# Reshaping a helical minibinder against an MbeD family protein

The target is a bacterial mobilization/exclusion protein of the MbeD family. Its binding site runs along helices, where leucines and other nonpolar side chains lie among polar and charged ones. The binder is an 84-residue miniprotein with two helices.

Target sequence: MTDLERELLRAFEQLQSDYSKQLQEWESAYASLQNMFEVTRQDNRALGEQVKHLGEQVLSLSRAKSERTERLAKQVTALSEQVEGLNESVRRWTPEAKRR

Starting binder: SRLDELREAYSDFQKNANEIRRILEELIEEFEEDLDDSDDDDDAEKYAAVIKQLKIALKTLERVKKSAKRFFKAAEEFLEELDD

This is the structural model for those sequences.
Amino acid sequence: MTDLERELLRAFEQLQSDYSKQLQEWESAYASLQNMFEVTRQDNRALGEQVKHLGEQVLSLSRAKSERTERLAKQVTALSEQVEGLNESVRRWTPEAKRR
Amino acid sequence: SRLDELREAYSDFQKNANEIRRILEELIEEFEEDLDDSDDDDDAEKYAAVIKQLKIALKTLERVKKSAKRFFKAAEEFLEELDD
Repeated sequence: MTDLERELLRAFEQLQSDYSKQLQEWESAYASLQNMFEVTRQDNRALGEQVKHLGEQVLSLSRAKSERTERLAKQVTALSEQVEGLNESVRRWTPEAKRR
Repeated sequence: SRLDELREAYSDFQKNANEIRRILEELIEEFEEDLDDSDDDDDAEKYAAVIKQLKIALKTLERVKKSAKRFFKAAEEFLEELDD
């Protein structure tokens, strides 16, 4: 049965190739997600720096409004934590965990 | 589920981002009133500078919202595919 044995080997090799390709696709998608996440993190950090600068400027102009800029700074910090939370479910995936 | 966790995190993000926007908009309105009421050129210059910085922060917040939405949609798709 050399023809059958050859056909079975080709099918097995095709299954291995398909699985390797799928792993590569998942790894690529995961890397893309981490790049997109890093953009969001950088944008949020820029917002935090802007709000910190605003707090300094507002304090010199209005004590009444200064309390709201302090609240704003705390809320931007919380926003950063929420941004990190978006990636939590994705971060738990690894190629190693998928193999199991 | 991971999808439920992701969706809850995004909902909390949207709620907080909307509150930040509200505070920024209220501050802009109030400083614009202070600018209109000012009699001192030095004070008016300082109010105008703060208003400009508040508007920049609003633009940055909108950029954060856009990038977070792009990530959320892509992350939803990724996690849905993993469940297959």

Every structure and every change in binding described here comes from prediction, not experiment. Each design makes two replacements in the template, the best binder so far, and is compared with it. Residues belong to the binder unless marked as the target's.

## 1. Glu19Gln + Gln53Asp

Predicted binding is essentially unchanged, so the starting binder remains the template. Gln19 keeps the hydrogen bond to target Gln75, with less packing. Asp53 gives up packing on target Leu54 for hydrogen bonds to target His53 and Gln57, possibly an even trade.

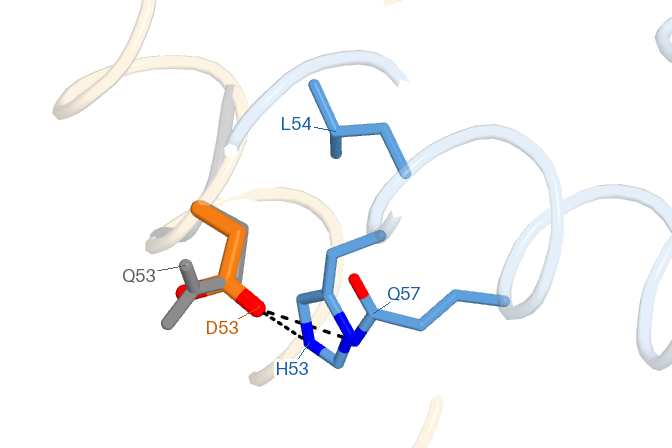
Gln53Asp beside target His53, Leu54 and Gln57, with the old side chain gray, the new one orange and the target's residues blue. Only one of the repeated predictions is pictured each time, with dashes for its possible hydrogen bonds; the discussion ignores those that don't recur across predictions.

## 2. Asn16Ser + Glu30Asp

The modelled interaction gets stronger, and this design becomes the template. On the first helix, Ser16 retains contact with target Leu79 and a hydrogen bond to target Gln82, but loses the bond to the target's Gln75 backbone. Asp30 preserves the salt bridge to target Arg68.

Asp12, Ile23 and Leu27 gain packing, while Glu19 loses its hydrogen bond to target Gln75. Shorter side chains may let the helix settle closer, though neither replacement can be credited alone.

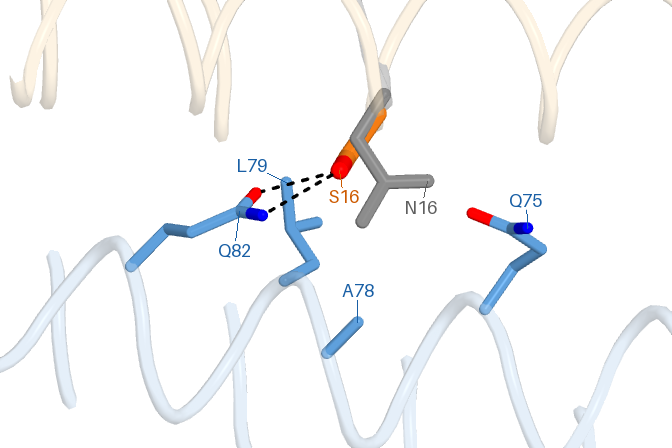
Asn16Ser with target Gln75, Ala78, Leu79 and Gln82.

## 3. Tyr10Leu + Leu24Met

Predicted affinity decreases sharply. Tyr10 lies against target Leu86, which the smaller Leu10 no longer holds steadily, and the nearby salt bridge from Glu5 to target Arg92 disappears. Met24 still touches target Leu72. Losing the aromatic ring is the more visible cause, but the methionine may contribute.

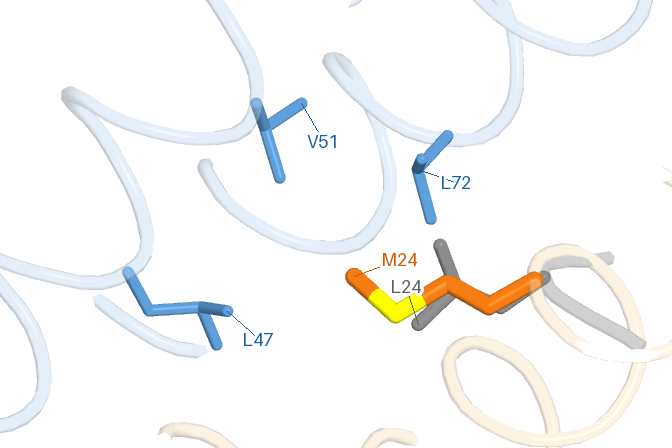
Leu24Met with target Leu47, Val51 and Leu72.

## 4. Glu26Asp + Ser67Lys

Predicted binding is improved, and both replacements pass into the template. On the second helix, Ser67 hydrogen-bonds to target Thr40 and Asp43. Lys67 instead lays its long chain against target Val39, Thr40 and Asp43, forming a salt bridge with the aspartate. Position 26 only grazes target Arg68 before and after, so the lysine's charge and reach are the likelier explanation.

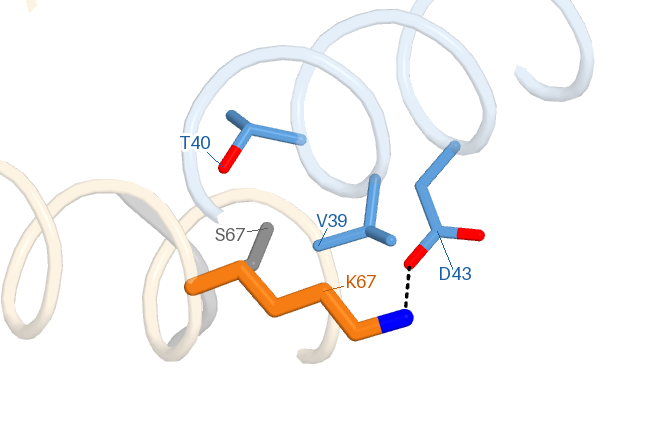
Ser67Lys with target Val39, Thr40 and Asp43.

## 5. Asn18Lys + Gln53Asp

The modelled interface is about as good as before, and the template stays. Neither residue at position 18 makes a lasting target contact. Asp53 again swaps packing on target Leu54 for hydrogen bonds to target His53 and Gln57, suggesting that either arrangement serves.

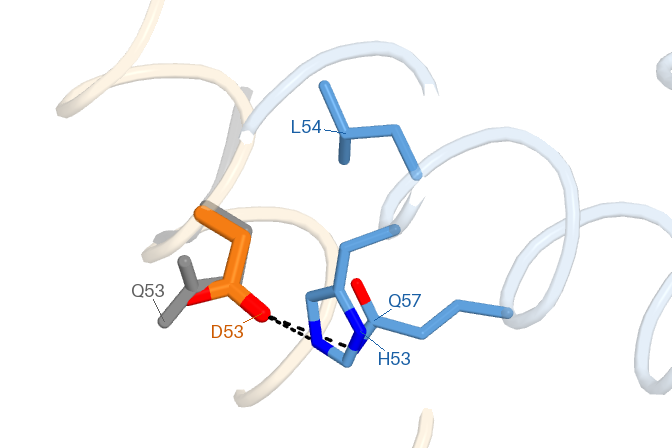
Gln53Asp with target His53, Leu54 and Gln57.

## 6. Lys67Asn + Ala75Phe

The modelled interaction gets weaker. Neutral Asn67 hydrogen-bonds to target Thr40 and Asp43 but surrenders the salt bridge and the contact with target Val39, consistent with a preference for lysine. Phe75 adds packing on target Leu33, Ser89 and Val90, yet Ala9 and Phe78 each lose a contact, perhaps through crowding.

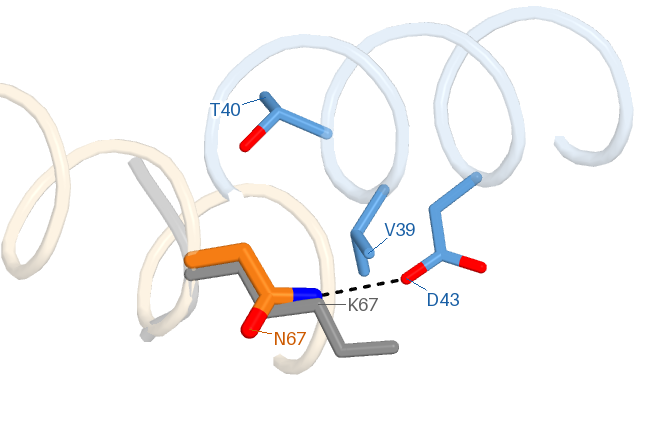
Lys67Asn with target Val39, Thr40 and Asp43.

## 7. Asp12Phe + Leu61Met

Predicted affinity decreases. Phe12 meets target Gln82 as the aspartate does, and Met61 keeps target Leu47 while also reaching target Leu79. The contacts do not explain the decline.

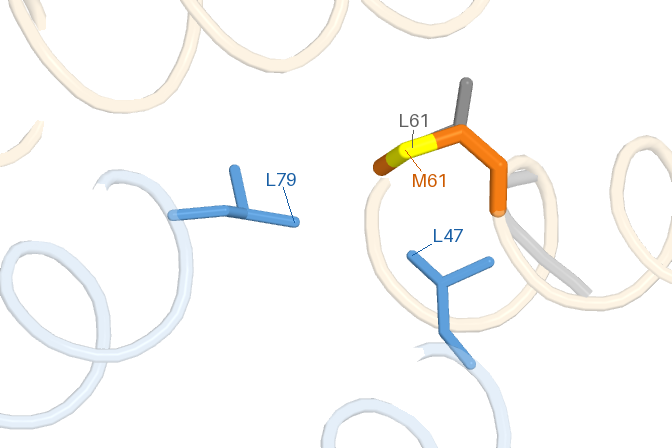
Leu61Met with target Leu47 and Leu79.

## 8. Glu5Phe + Ala17Ser

The modelled interface deteriorates. Phe5 cannot form the glutamate's salt bridge with target Arg92 and rests against target Glu88, an unlikely partner for a nonpolar ring. Ser17, like alanine, scarcely reaches target Leu79, and neighbouring Ser16 loses its contact there. Either change could be costly.

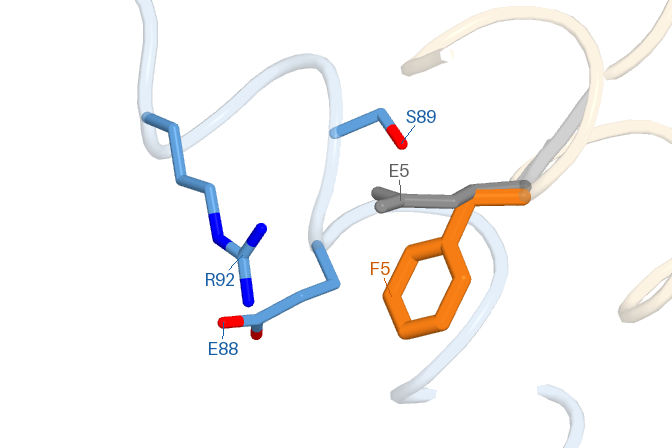
Glu5Phe with target Glu88, Ser89 and Arg92.

## 9. Ala17Thr + Glu81Lys

Predicted binding is greatly reduced. Thr17 gains contact with target Leu79 while Ser16 loses it. Lys81 reverses a charge and drops a faint contact with target Trp26, from which Phe78 also separates. Both serine and threonine at position 17 accompany losses, perhaps because they favor a helix less than alanine does.

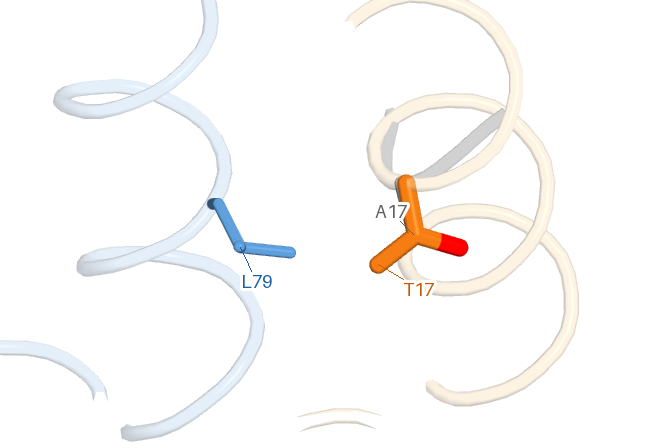
Ala17Thr beside target Leu79.

## 10. Glu5Gln + Ile23Met

The modelled interaction weakens. Gln5 touches target Ser89 but reduces the salt bridge with target Arg92 to a hydrogen bond, again suggesting that the negative charge matters. Met23 shifts from target Arg68 toward Gln75, and Glu19 loses its salt bridge to target Arg71.

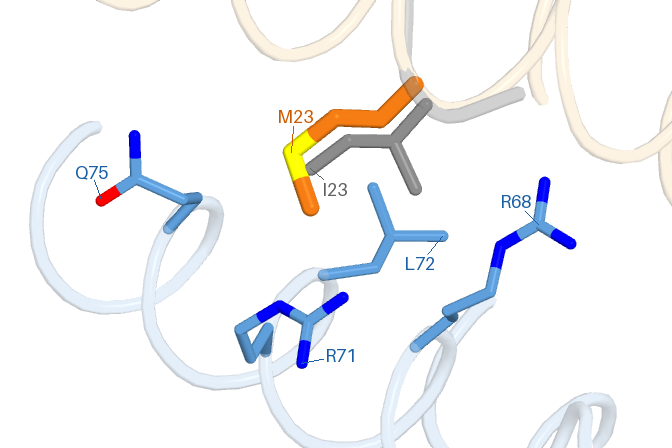
Ile23Met with target Arg68, Arg71, Leu72 and Gln75.

## 11. Ala57Met + Thr60Ser

The modelled interface deteriorates badly. Where alanine makes only glancing contact, Met57 presses on target Leu47, Gln50, Val51 and Leu54. Ser60 keeps the hydrogen bond to target Gln50 but loses threonine's packing on target Ala46, Leu47 and Gln50. Gln53, Ile23 and Glu19 also lose contacts, so the methionine may wedge the helices apart while the serine leaves a gap.

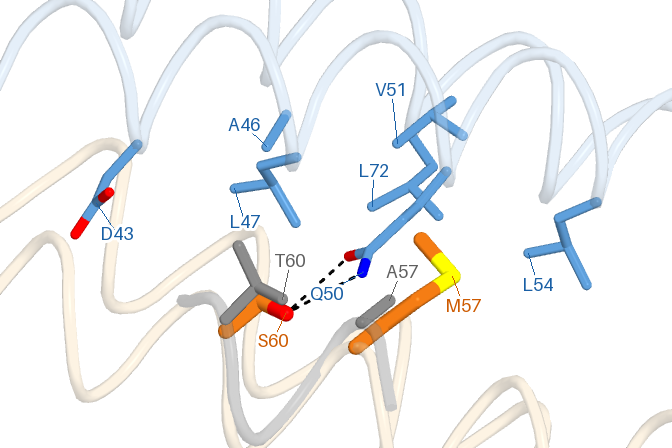
Ala57Met + Thr60Ser with target Asp43, Ala46, Leu47, Gln50, Val51, Leu54 and Leu72.

## 12. Asp12Thr + Phe78Leu

Predicted affinity goes down. Thr12 maintains contact with target Gln82. Near the end of the second helix, Phe78 fits among target Trp26, Ala29, Tyr30, Leu33, Val90 and Trp93, whereas Leu78 reaches only Leu33. This aromatic-rich patch probably needs the broad ring.

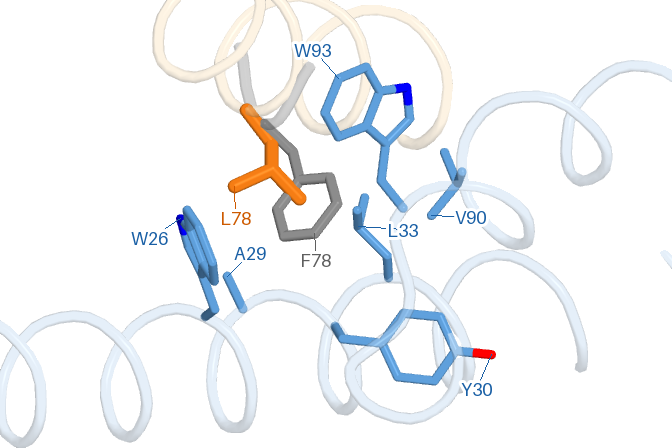
Phe78Leu with target Trp26, Ala29, Tyr30, Leu33, Val90 and Trp93.

## 13. Asp12Glu + Ala57Gly

Predicted binding is reduced. Glu12 still meets target Gln82, and Gly57 loses only a marginal contact with target Leu54, so the contacts say little. Glycine tends to destabilize helices, and alanine may suit position 57 by being both compact and helix-forming. However, every replacement of Asp12 has also accompanied a decline.

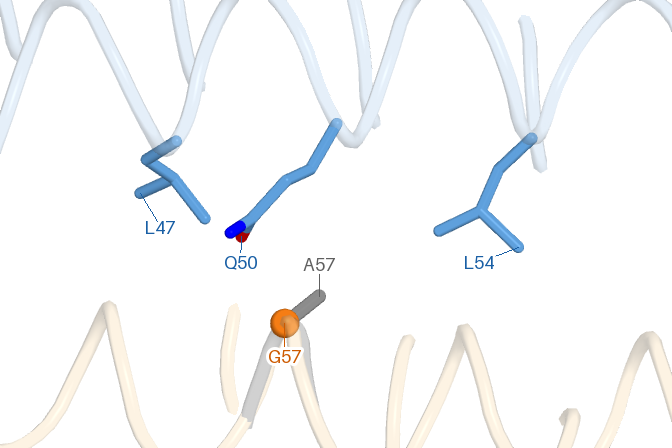
Ala57Gly with target Leu47, Gln50 and Leu54.

## 14. Leu6Ile + Phe13Met

Predicted affinity holds about level, leaving the template in place. Ile6 covers target Leu86 as leucine does. Met13 keeps target Leu79 but lets go of target Val83. Both replacements remain hydrophobic, which seems sufficient here.

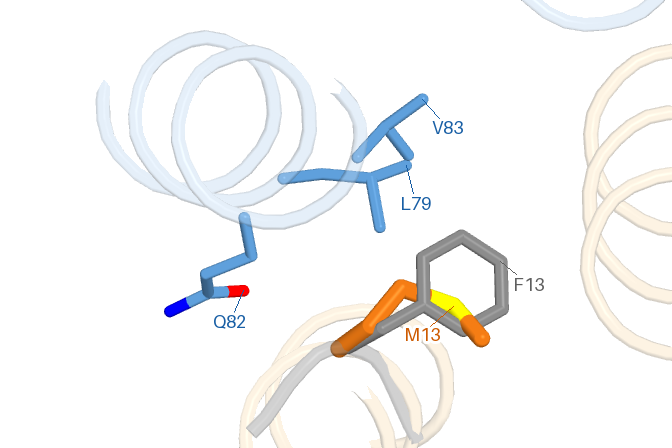
Phe13Met with target Leu79, Gln82 and Val83.

## 15. Ala9Leu + Ile23Val

The modelled interaction becomes weaker. Despite its size, Leu9 only brushes target Leu86, against which alanine sits snugly, and Leu6 loses its contact there too. Val23 keeps target Leu72 but falls short of target Arg68 and Arg71. Since methionine also misses that Arg68, isoleucine's shape may fit best.

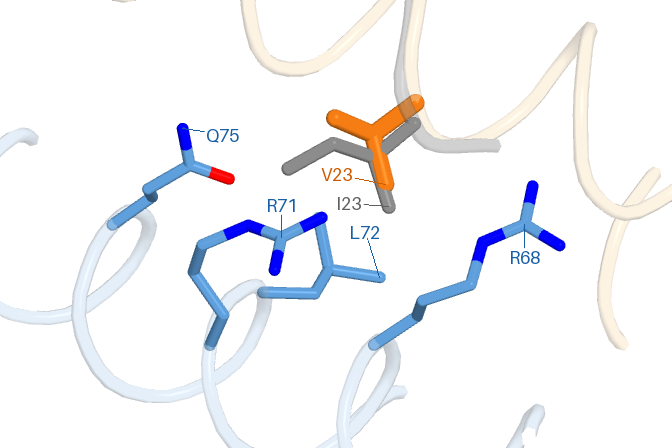
Ile23Val with target Arg68, Arg71, Leu72 and Gln75.

## 16. Leu24Arg + Ile56His

Predicted affinity decreases steeply. Arg24 abandons the leucine's packing on target Leu72, a nonpolar surface that offers little to a charged group. His56 turns a slight touch on target Gln50 into a hydrogen bond, without rescuing the pair. Methionine at position 24 also accompanies a large loss, so hydrophobicity alone may not be enough.

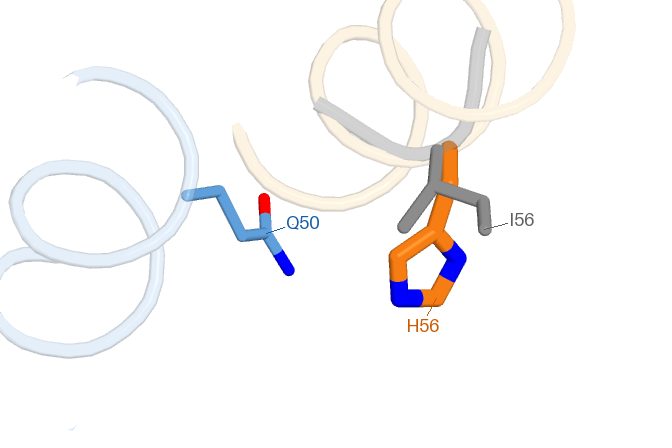
Ile56His beside target Gln50.

## 17. Lys46Tyr + Leu82Tyr

The modelled interface deteriorates severely. Tyr46 retains packing on target Leu61 and adds a hydrogen bond to the target's Gln57 backbone. Tyr82 stays against target Trp26 and Trp93, gaining backbone hydrogen bonds with target Trp93 and Lys98. Meanwhile, Ser16 and Asp30 lose packing and Glu19 loses its salt bridge. The bulkier rings may shift the first helix out of place.

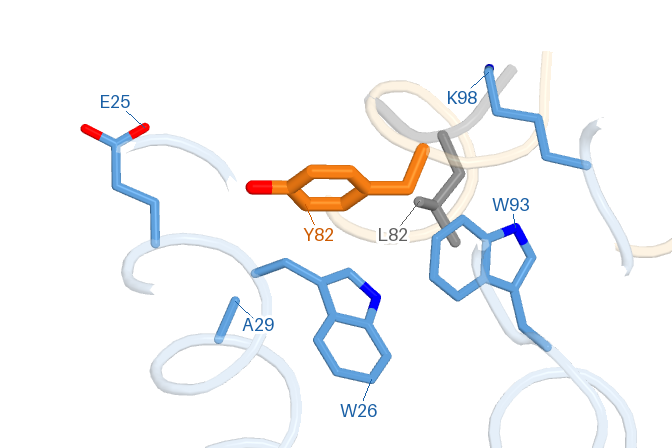
Leu82Tyr with target Glu25, Trp26, Ala29, Trp93 and Lys98.

## The resulting binder

The best is design 4, carrying Asn16Ser + Glu26Asp + Glu30Asp + Ser67Lys. Its predicted binding is greatly improved over the start, and its interface is modelled with confidence.

Final binder: SRLDELREAYSDFQKSANEIRRILEDLIEDFEEDLDDSDDDDDAEKYAAVIKQLKIALKTLERVKKKAKRFFKAAEEFLEELDD

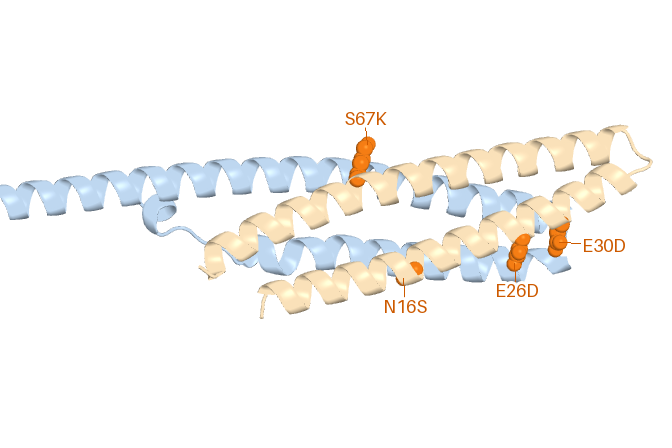
The whole final complex, with the target pale blue, the binder pale orange and side chains that differ from the start as orange spheres.

## What this target wants

The predictions favor a long hydrophobic seam with closely fitted side chains. On the first helix, Tyr10 covers target Leu86, while Ile20, Ile23 and Leu24 gather around target Leu72. On the second, Phe71 and Phe78 cover the surface around target Leu33, and Thr60 combines packing with a hydrogen bond to target Gln50. Phe71 and Ile20 are never varied, so their roles rest on contacts alone.

Complementary charges appear to suit the seam's edges: acidic residues at 5, 19, 30 and 34 face target Arg92, Arg71, Arg68 and Lys65, respectively, and Arg63 and Lys67 face target Asp43. The favored binder keeps small residues at 9, 16, 17, 57 and 75. Positions 6 and 13 tolerate the hydrophobic alternatives tried, and 18 and 53 the polar ones.

Because replacements come in pairs, these preferences are inferences. The predictions argue against shrinking the aromatics at 10 and 78, replacing Leu24, neutralizing positions 5 or 67, and adding bulk merely to gain local contacts, which often coincides with losses elsewhere along the helices.